Interface mutations in a nanobody designed against Funneliformis 13758_t:CDS:1

The site on 13758_t:CDS:1, a protein from Funneliformis, poses a mixed chemical problem: aromatic and aliphatic side chains lie beside acidic and basic ones across helices and loops. A binder must cover the nonpolar surface without leaving nearby charges deprived of both water and a partner. All structures and outcomes here are model predictions, and experiments might show otherwise.

Target sequence, possibly one domain of the protein: MLEVIEVTDVPPNTPDPKILDKWTQTDVKNHFRNQFVSKMRRYNITHYELESFLSQKLIGRDLLYVTFDVTYSFGMSYGSARRIFEEIERLKLR

Starting nanobody (VHH): QVQLQESGGGLVQPGGSLRLSCAASGTISDLLLLGWYRQAPGKERELVASIFRVGVTNYAESVEGRFTISRDNVKNTLYLQMNSLKPEDTAMYYCRDFRSESWGQGTQVTVSS

Backbone model:
Amino acid sequence: MLEVIEVTDVPPNTPDPKILDKWTQTDVKNHFRNQFVSKMRRYNITHYELESFLSQKLIGRDLLYVTFDVTYSFGMSYGSARRIFEEIERLKLR
Amino acid sequence: QVQLQESGGGLVQPGGSLRLSCAASGTISDLLLLGWYRQAPGKERELVASIFRVGVTNYAESVEGRFTISRDNVKNTLYLQMNSLKPEDTAMYYCRDFRSESWGQGTQVTVSS
Repeated sequence: MLEVIEVTDVPPNTPDPKILDKWTQTDVKNHFRNQFVSKMRRYNITHYELESFLSQKLIGRDLLYVTFDVTYSFGMSYGSARRIFEEIERLKLR
Repeated sequence: QVQLQESGGGLVQPGGSLRLSCAASGTISDLLLLGWYRQAPGKERELVASIFRVGVTNYAESVEGRFTISRDNVKNTLYLQMNSLKPEDTAMYYCRDFRSESWGQGTQVTVSS
């Protein structure tokens, strides 16, 4: 998969992308902001809700343990929490 | 670097209670998920309970209803209240910070029949 702007400064065609367990807080923030630019409008996720999630200052390792209930506890609508949690689950499967 | 120190273990009769504490120190700017593990002689270390900074908890089936995990985010201290103790709860109990994968040195809990 080619990604023009990855959460690292590695060129998009690099064959060994950074694994989730090694993502820094910046990697997490960049990923979720990039993923939700187009999806925010589609799913009605507000900028405020995304920033509430990112204000938890999670690193990639933390995402391995985050559940839906934890995501929802960060103070967003049920629908927004579901969508963010679905992306966390997709990241775990990569 | 996170440093963890457990305390509160001891010898107790079946049906008794103990409260374990774990003090976190060092470079601890963010303790998102903390937990208690235990290891009985001849067995692998197992998760007993865990708690997120926001208060969401998880318990092993064997302890649910008897043990209560809690935390003080100001003092960076994790607790385990253990009630209705059974001989099978006898183990070394360890505190863990999941983010750093740090462990404490452990505190022994012995429930004598």

Numbering is sequential along each chain and follows no antibody scheme. The nanobody's three binding loops, CDR1 to CDR3, all meet target Y65. CDR1 also covers target L58 and D62, CDR2 reaches target Q56 and the helical face formed by V70, S73 and F74, and CDR3 pairs with the charges of target R61 and D62. Each variant is made from and compared with the template, the best design so far.

1. The starting design receives F52Y and N58K in CDR2 and S100N in CDR3. Binder F52 rests against target Y65 and V70, while N58 and S100 make no lasting contact. Predicted binding improves, and this variant becomes the template. Y52 stays against target V70 and hydrogen-bonds to the backbone of Y65, K58 grazes target T67 and D69, and N100 remains unengaged. The added hydroxyl or a positive charge near target D69 may help, but their effects are not separated.

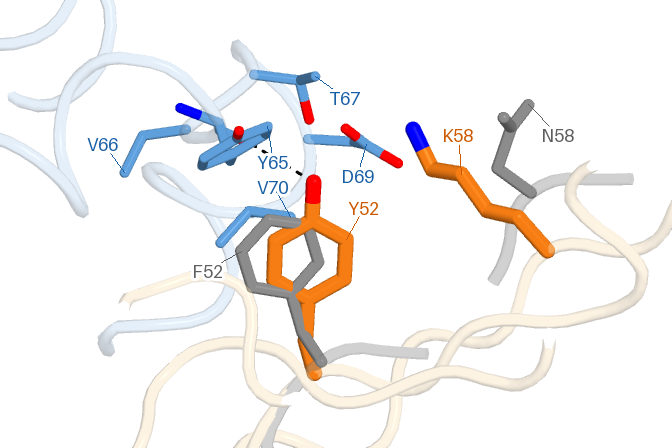
F52Y and N58K near target Y65, T67, D69 and V70, with old side chains in gray, new ones in orange and target residues in blue. Here and below, any dashes link polar atoms that lie close in one sampled model; some don't hold up in repeat predictions, and the text doesn't count them.

2. Y52F removes the hydroxyl that bonds to the backbone of target Y65, and V54I enlarges a CDR2 valine lying against target S73 and F74. Per the model, the pair probably lowers affinity, so the template stands. F52 touches only target V70, and I54 just brushes target S73. The cost may come from losing the hydrogen bond and loosening the neighboring packing at the same time.

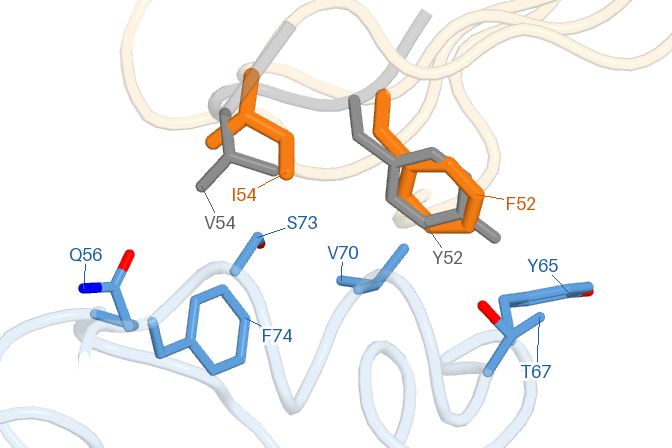
Y52F and V54I beside target Y65, V70, S73 and F74.

3. D30L and L32V in CDR1 accompany F98S in CDR3. In the template, D30 forms a salt bridge with target K57, L32 covers target L58 and D62, and F98 leans on target Y65. What these mutations do is sharply reduce predicted binding, and they are discarded. The model finds no reliable placement for the nanobody. Removing a charge pair while shrinking two hydrophobic side chains plausibly leaves too little to hold it.

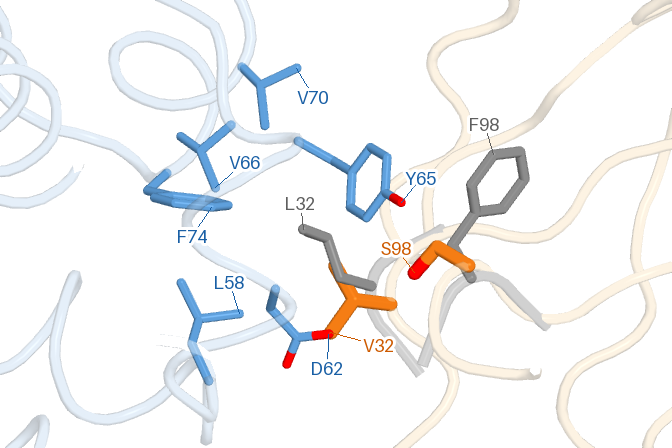
L32V and F98S, overlaid on the template's pose, with target L58, D62 and Y65.

4. V54I alone adds a methylene group to the valine that contacts target S73 and F74. Predicted binding remains comparable, and the template keeps valine. I54 retains those partners and also reaches target V70, with no evident benefit. The loss in variant 2 therefore seems to require Y52F, whether by itself or in combination.

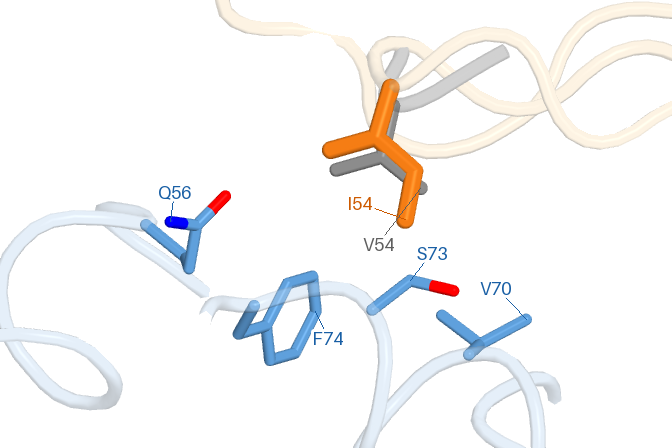
V54I near target V70, S73 and F74, with the template overlaid on the variant's pose.

5. L32M, R99M and E101D alter CDR1 and CDR3. L32 contacts target L58 and D62, and E101 forms a salt bridge with target R61. R99 pairs with target D62, lies along I59 and hydrogen-bonds to the backbone of K57. The model indicates that affinity probably falls steeply, and the template is retained. No dependable bound structure emerges. Methionine cannot reproduce arginine's polar interactions, a likely cause, although the other mutations may contribute.

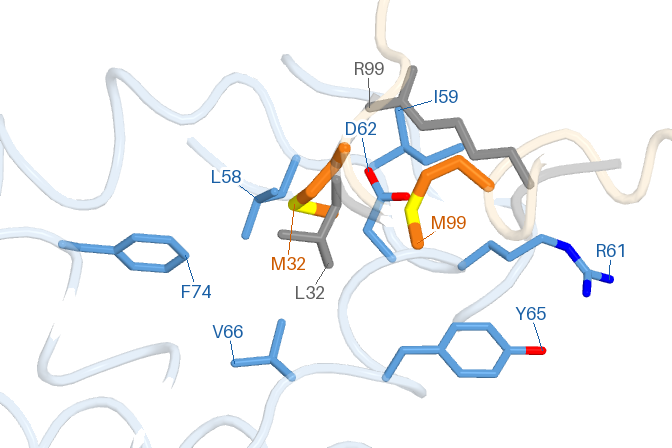
L32M and R99M, overlaid on the template's pose, with target L58, I59, R61 and D62.

6. L33P replaces a CDR1 leucine touching target Y65, and R99Y replaces the arginine that engages target K57, I59 and D62. The effect is a large reduction in computed binding, and neither mutation is kept. The nanobody's position becomes uncertain. Proline removes a backbone NH and may distort CDR1, while tyrosine offers no positive charge to target D62.

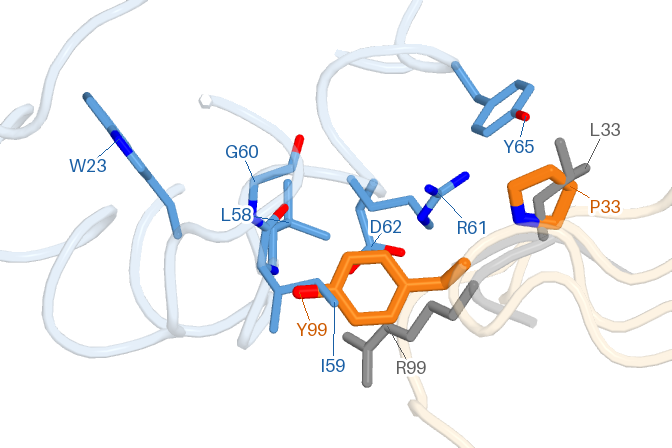
R99Y and L33P, overlaid on the template's pose, with target I59, D62 and Y65.

7. L32K puts a charge where leucine meets target L58 and D62, and R53S shortens a CDR2 arginine bonded to both the backbone and side chain of target Q56. Predicted binding deteriorates severely, leaving the template unchanged. The modelled complex is too uncertain to assign contacts. Burying lysine against target L58 could be costly despite the nearby acid, and serine is probably too short to preserve the hydrogen bonds.

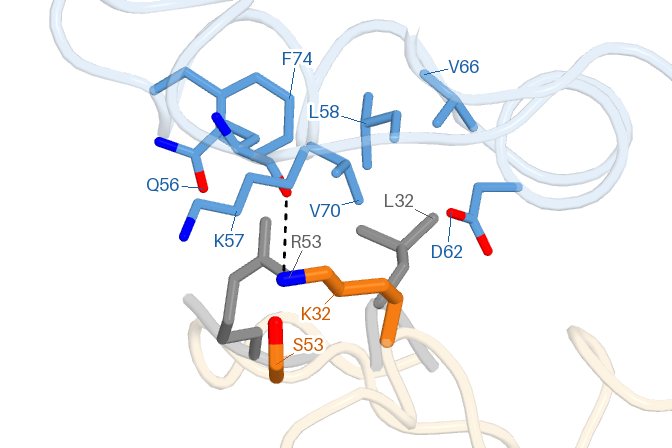
L32K and R53S beside target Q56, L58 and D62.

8. D30I, L33I and V54I introduce isoleucine at positions that contact, respectively, target K57, Y65, and S73 with F74. According to the model, the combination probably weakens affinity greatly, and it is set aside. No binding arrangement is predicted with confidence. Because V54I alone is tolerated, suspicion falls on CDR1, where the charge pairing with target K57 is removed and branching close to the backbone may reshape the loop.

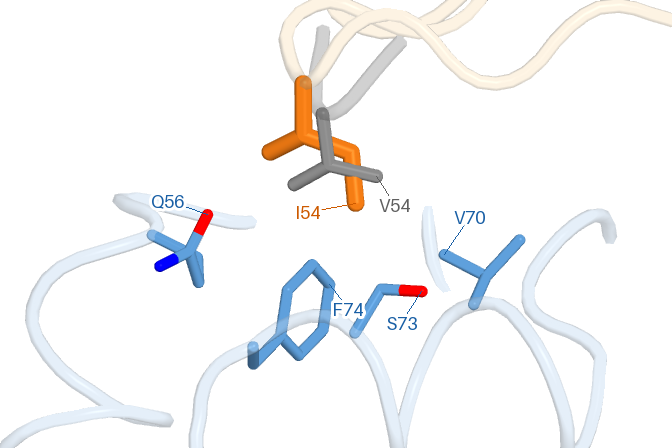
V54I, overlaid on the template's pose, with target V70, S73 and F74.

9. Y52T exchanges the tyrosine that touches target V70 and bonds to the backbone of target Y65 for a small hydroxyl-bearing residue. This cuts predicted binding drastically, so tyrosine stays. The model cannot settle on a complex. Threonine presumably neither fills the ring's space nor carries its hydroxyl far enough to reach the same partner.

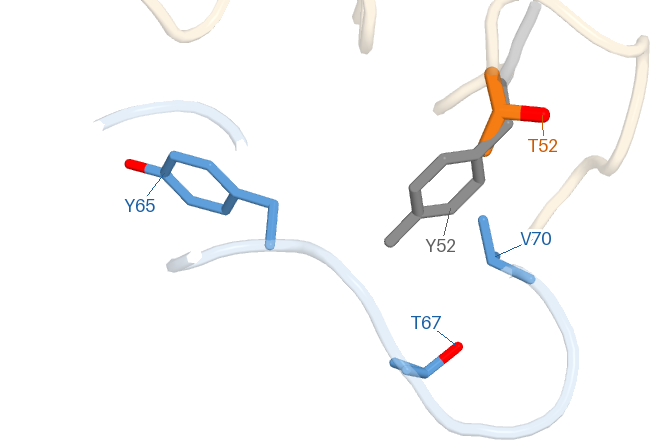
Y52T, overlaid on the template's pose, with target Y65, T67 and V70.

10. Y52H places a different aromatic ring at the same contact with target Y65 and V70. Modelled binding deteriorates sharply, and the template again keeps tyrosine. The new contacts cannot be established reliably. Histidine is smaller and more polar, which suggests that this position needs a broad hydrophobic face and that aromaticity alone is insufficient.

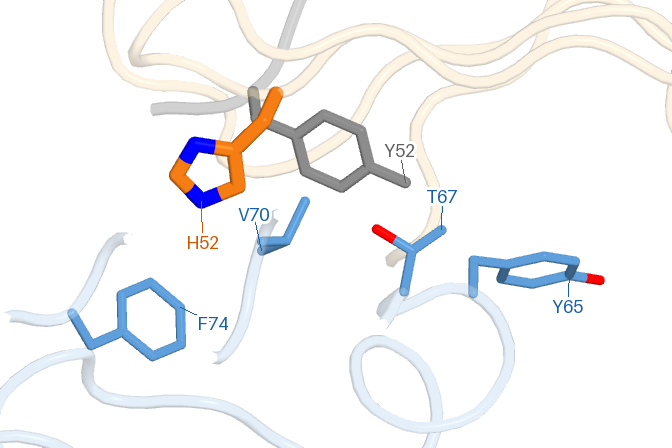
Y52H near target Y65, T67, V70 and F74.

11. L32F enlarges the CDR1 side chain lying against target L58 and D62. Per the model, it probably boosts affinity, and the variant becomes the template. F32 keeps those contacts and extends to target V66 and F74. Elsewhere, binder K58 gains a salt bridge with target D69, while binder R53 loses its bond to the side chain of target Q56. The ring likely fills nonpolar space that leucine leaves open, and it may also adjust how CDR2 sits.

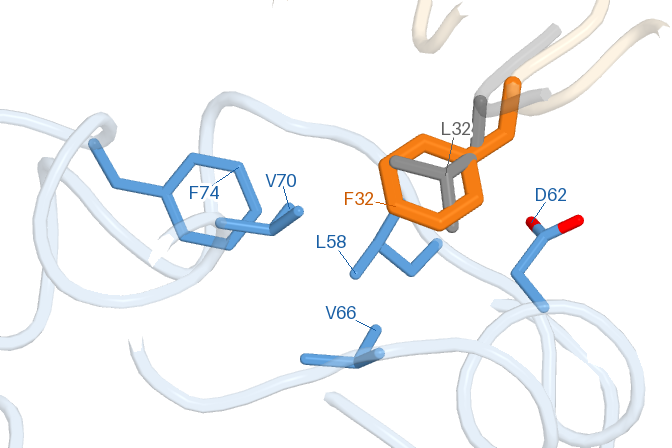
L32F among target L58, D62, V66 and F74.

12. R99L alone replaces the CDR3 arginine, which pairs with target D62, contacts I59, bonds to the backbone of K57 and uses its own backbone to bond to target R61. The mutation greatly reduces expected binding and is dropped. The nanobody has no well-defined position on the target. Leucine preserves some nonpolar surface but lacks the charged, hydrogen-bonding guanidinium group, whose loss could also account for variants 5 and 6.

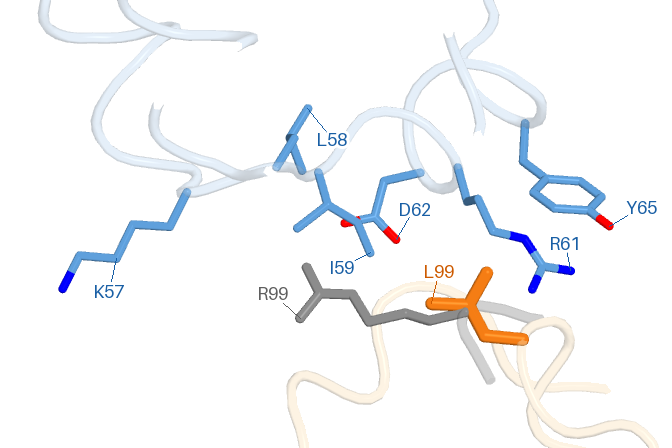
R99L beside target K57, I59, R61 and D62.

13. R53Y and V54H bring rings into adjacent CDR2 positions. In the template, R53 bonds to the backbone of target Q56, and V54 touches target F74. Predicted binding deteriorates greatly, and the template stands. Y53 lies against target Q56 without the hydrogen bond, while H54 bonds to target S73 and contacts both S73 and F74. Binder V56 loses target V70. The new interactions apparently fail to repay those lost, though neither mutation can be blamed alone.

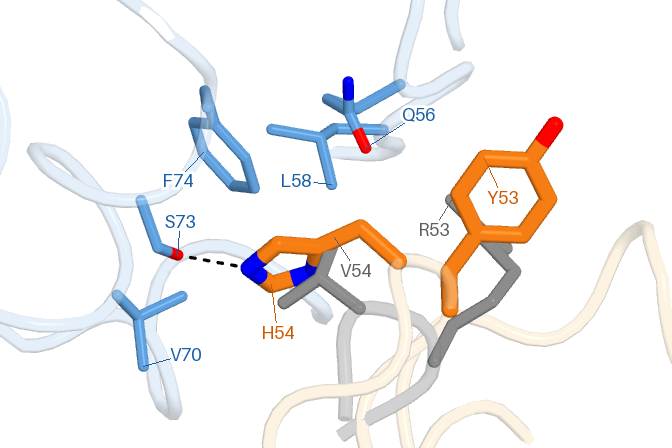
V54H and R53Y near target Q56, V70, S73 and F74.

14. Y52F, now alone and in the presence of F32, removes the hydroxyl from a tyrosine that covers target Y65 and V70 and bonds to the Y65 backbone. The model suggests that affinity is probably little altered, and tyrosine is retained. F52 preserves the ring contacts, and binder V54 regains target S73. Together with the threonine and histidine results, this implies that the six-membered ring matters more than the hydrogen bond, at least in this template.

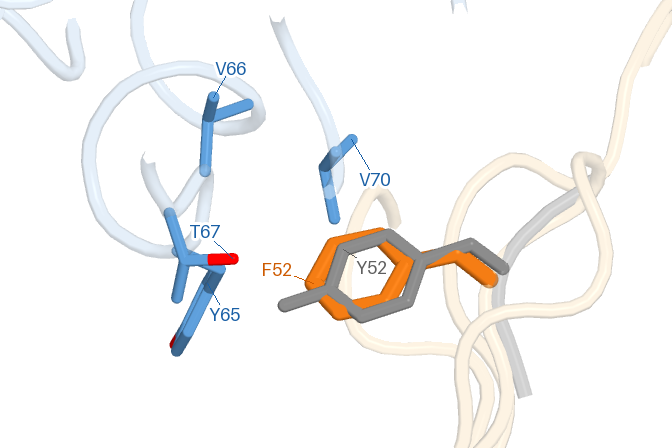
Y52F beside target Y65, V66, T67 and V70.

15. T57I changes a CDR2 residue with no persistent target contact, and F98V shrinks the CDR3 side chain resting on target Y65. Together they boost predicted binding, and both enter the template. I57 remains out of contact, while V98 still touches target Y65 and forms a hydrogen bond from its backbone to target R61. Binder V54 gains target S73 and V56 gains target D69, although F32 loses target F74. A compact hydrophobic residue may let CDR3 settle closer, but an indirect contribution from I57 is also possible.

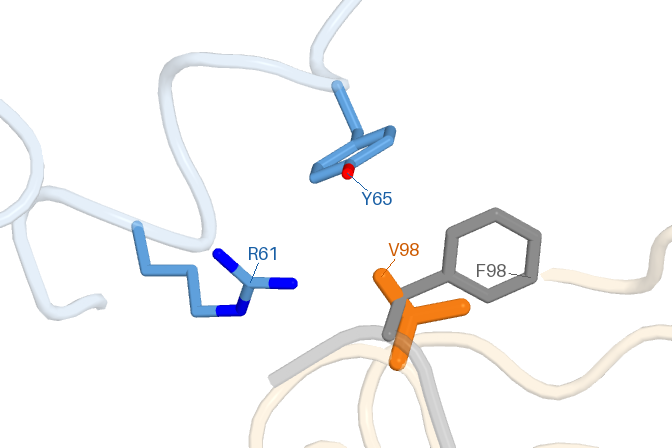
F98V with target R61 and Y65.

16. L33Y substitutes a larger, aromatic side chain for the CDR1 leucine touching target Y65. Computed binding deteriorates, and leucine is kept. Y33 still lies against target Y65, so the contacts do not explain the loss.

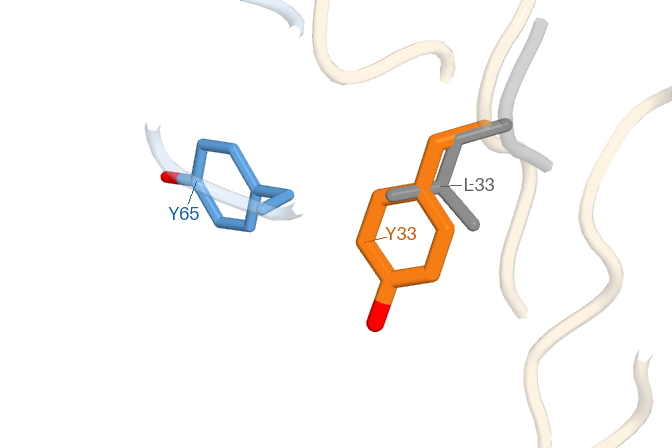
L33Y next to target Y65.

17. V54H replaces the valine against target S73 and F74, and E101D shortens the glutamate that both lies against and pairs with target R61. Per the model, these mutations probably lower affinity, and neither is adopted. H54 bonds to target S73 and touches F74, while D101 keeps the salt bridge but loses the packing. Binder V56 separates from target D69 and V70, and K58 from target T67. Both variants containing H54 lose the contact between binder V56 and target V70, suggesting that histidine displaces CDR2, although it is never tested alone.

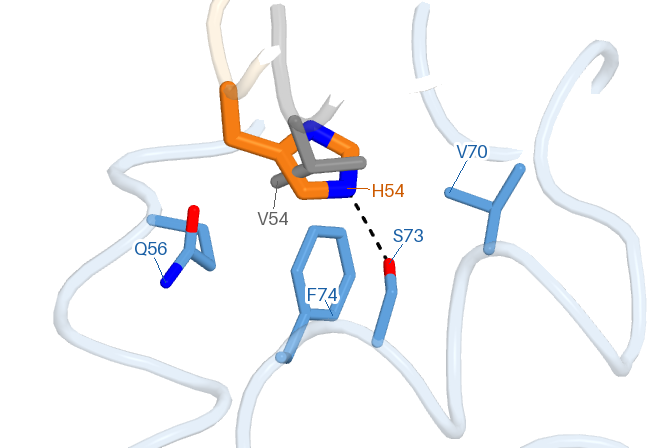
V54H near target Q56, V70, S73 and F74.

The best design is variant 15, which carries L32F, F52Y, T57I, N58K, F98V and S100N. It is predicted to bind far better than the starting nanobody, and its interface is modelled with confidence.

Final sequence: QVQLQESGGGLVQPGGSLRLSCAASGTISDLFLLGWYRQAPGKERELVASIYRVGVIKYAESVEGRFTISRDNVKNTLYLQMNSLKPEDTAMYYCRDVRNESWGQGTQVTVSS

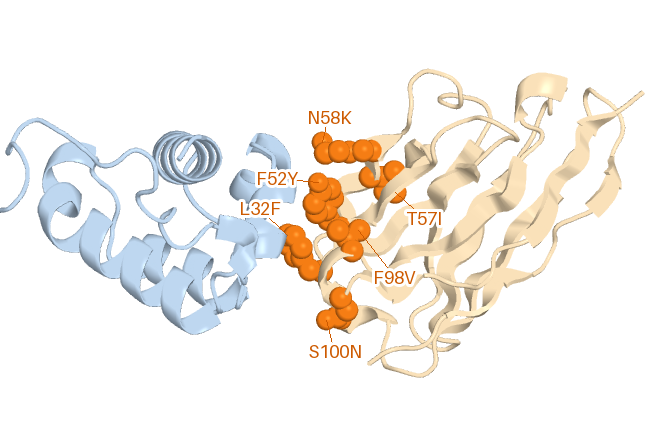
The final complex, with the target in pale blue, the binder in pale orange and side chains that differ from the start as orange spheres.

The predictions favor a hydrophobic center bordered by complementary charges. Single mutations give the clearest evidence at three binder positions: arginine at 99 to engage target D62 and the adjoining loop, tyrosine or phenylalanine at 52 to cover target Y65 and V70, and phenylalanine at 32 to span target L58, D62 and V66. Around them, the favored design uses aliphatic side chains, with L33 and V98 on target Y65, V54 on target S73 and F74, and V56 on target D69 and V70. Binder R53 bonds to the backbone of target Q56, K58 pairs with target D69, and E101 pairs with target R61, though their separate contributions are unresolved. Binder R96 sits near the like charge of target R61, a possible liability that remains untested.

The predictions argue against uncharged replacements for binder R99, smaller polar residues at 52 and tyrosine at 33. With less certainty, because the evidence comes from combined mutations, they also disfavor histidine at 54 and the removal of binder D30 or R53. At this site, they favor preserving close nonpolar packing and existing charge pairs over adding a hydrogen bond that disturbs its neighbors.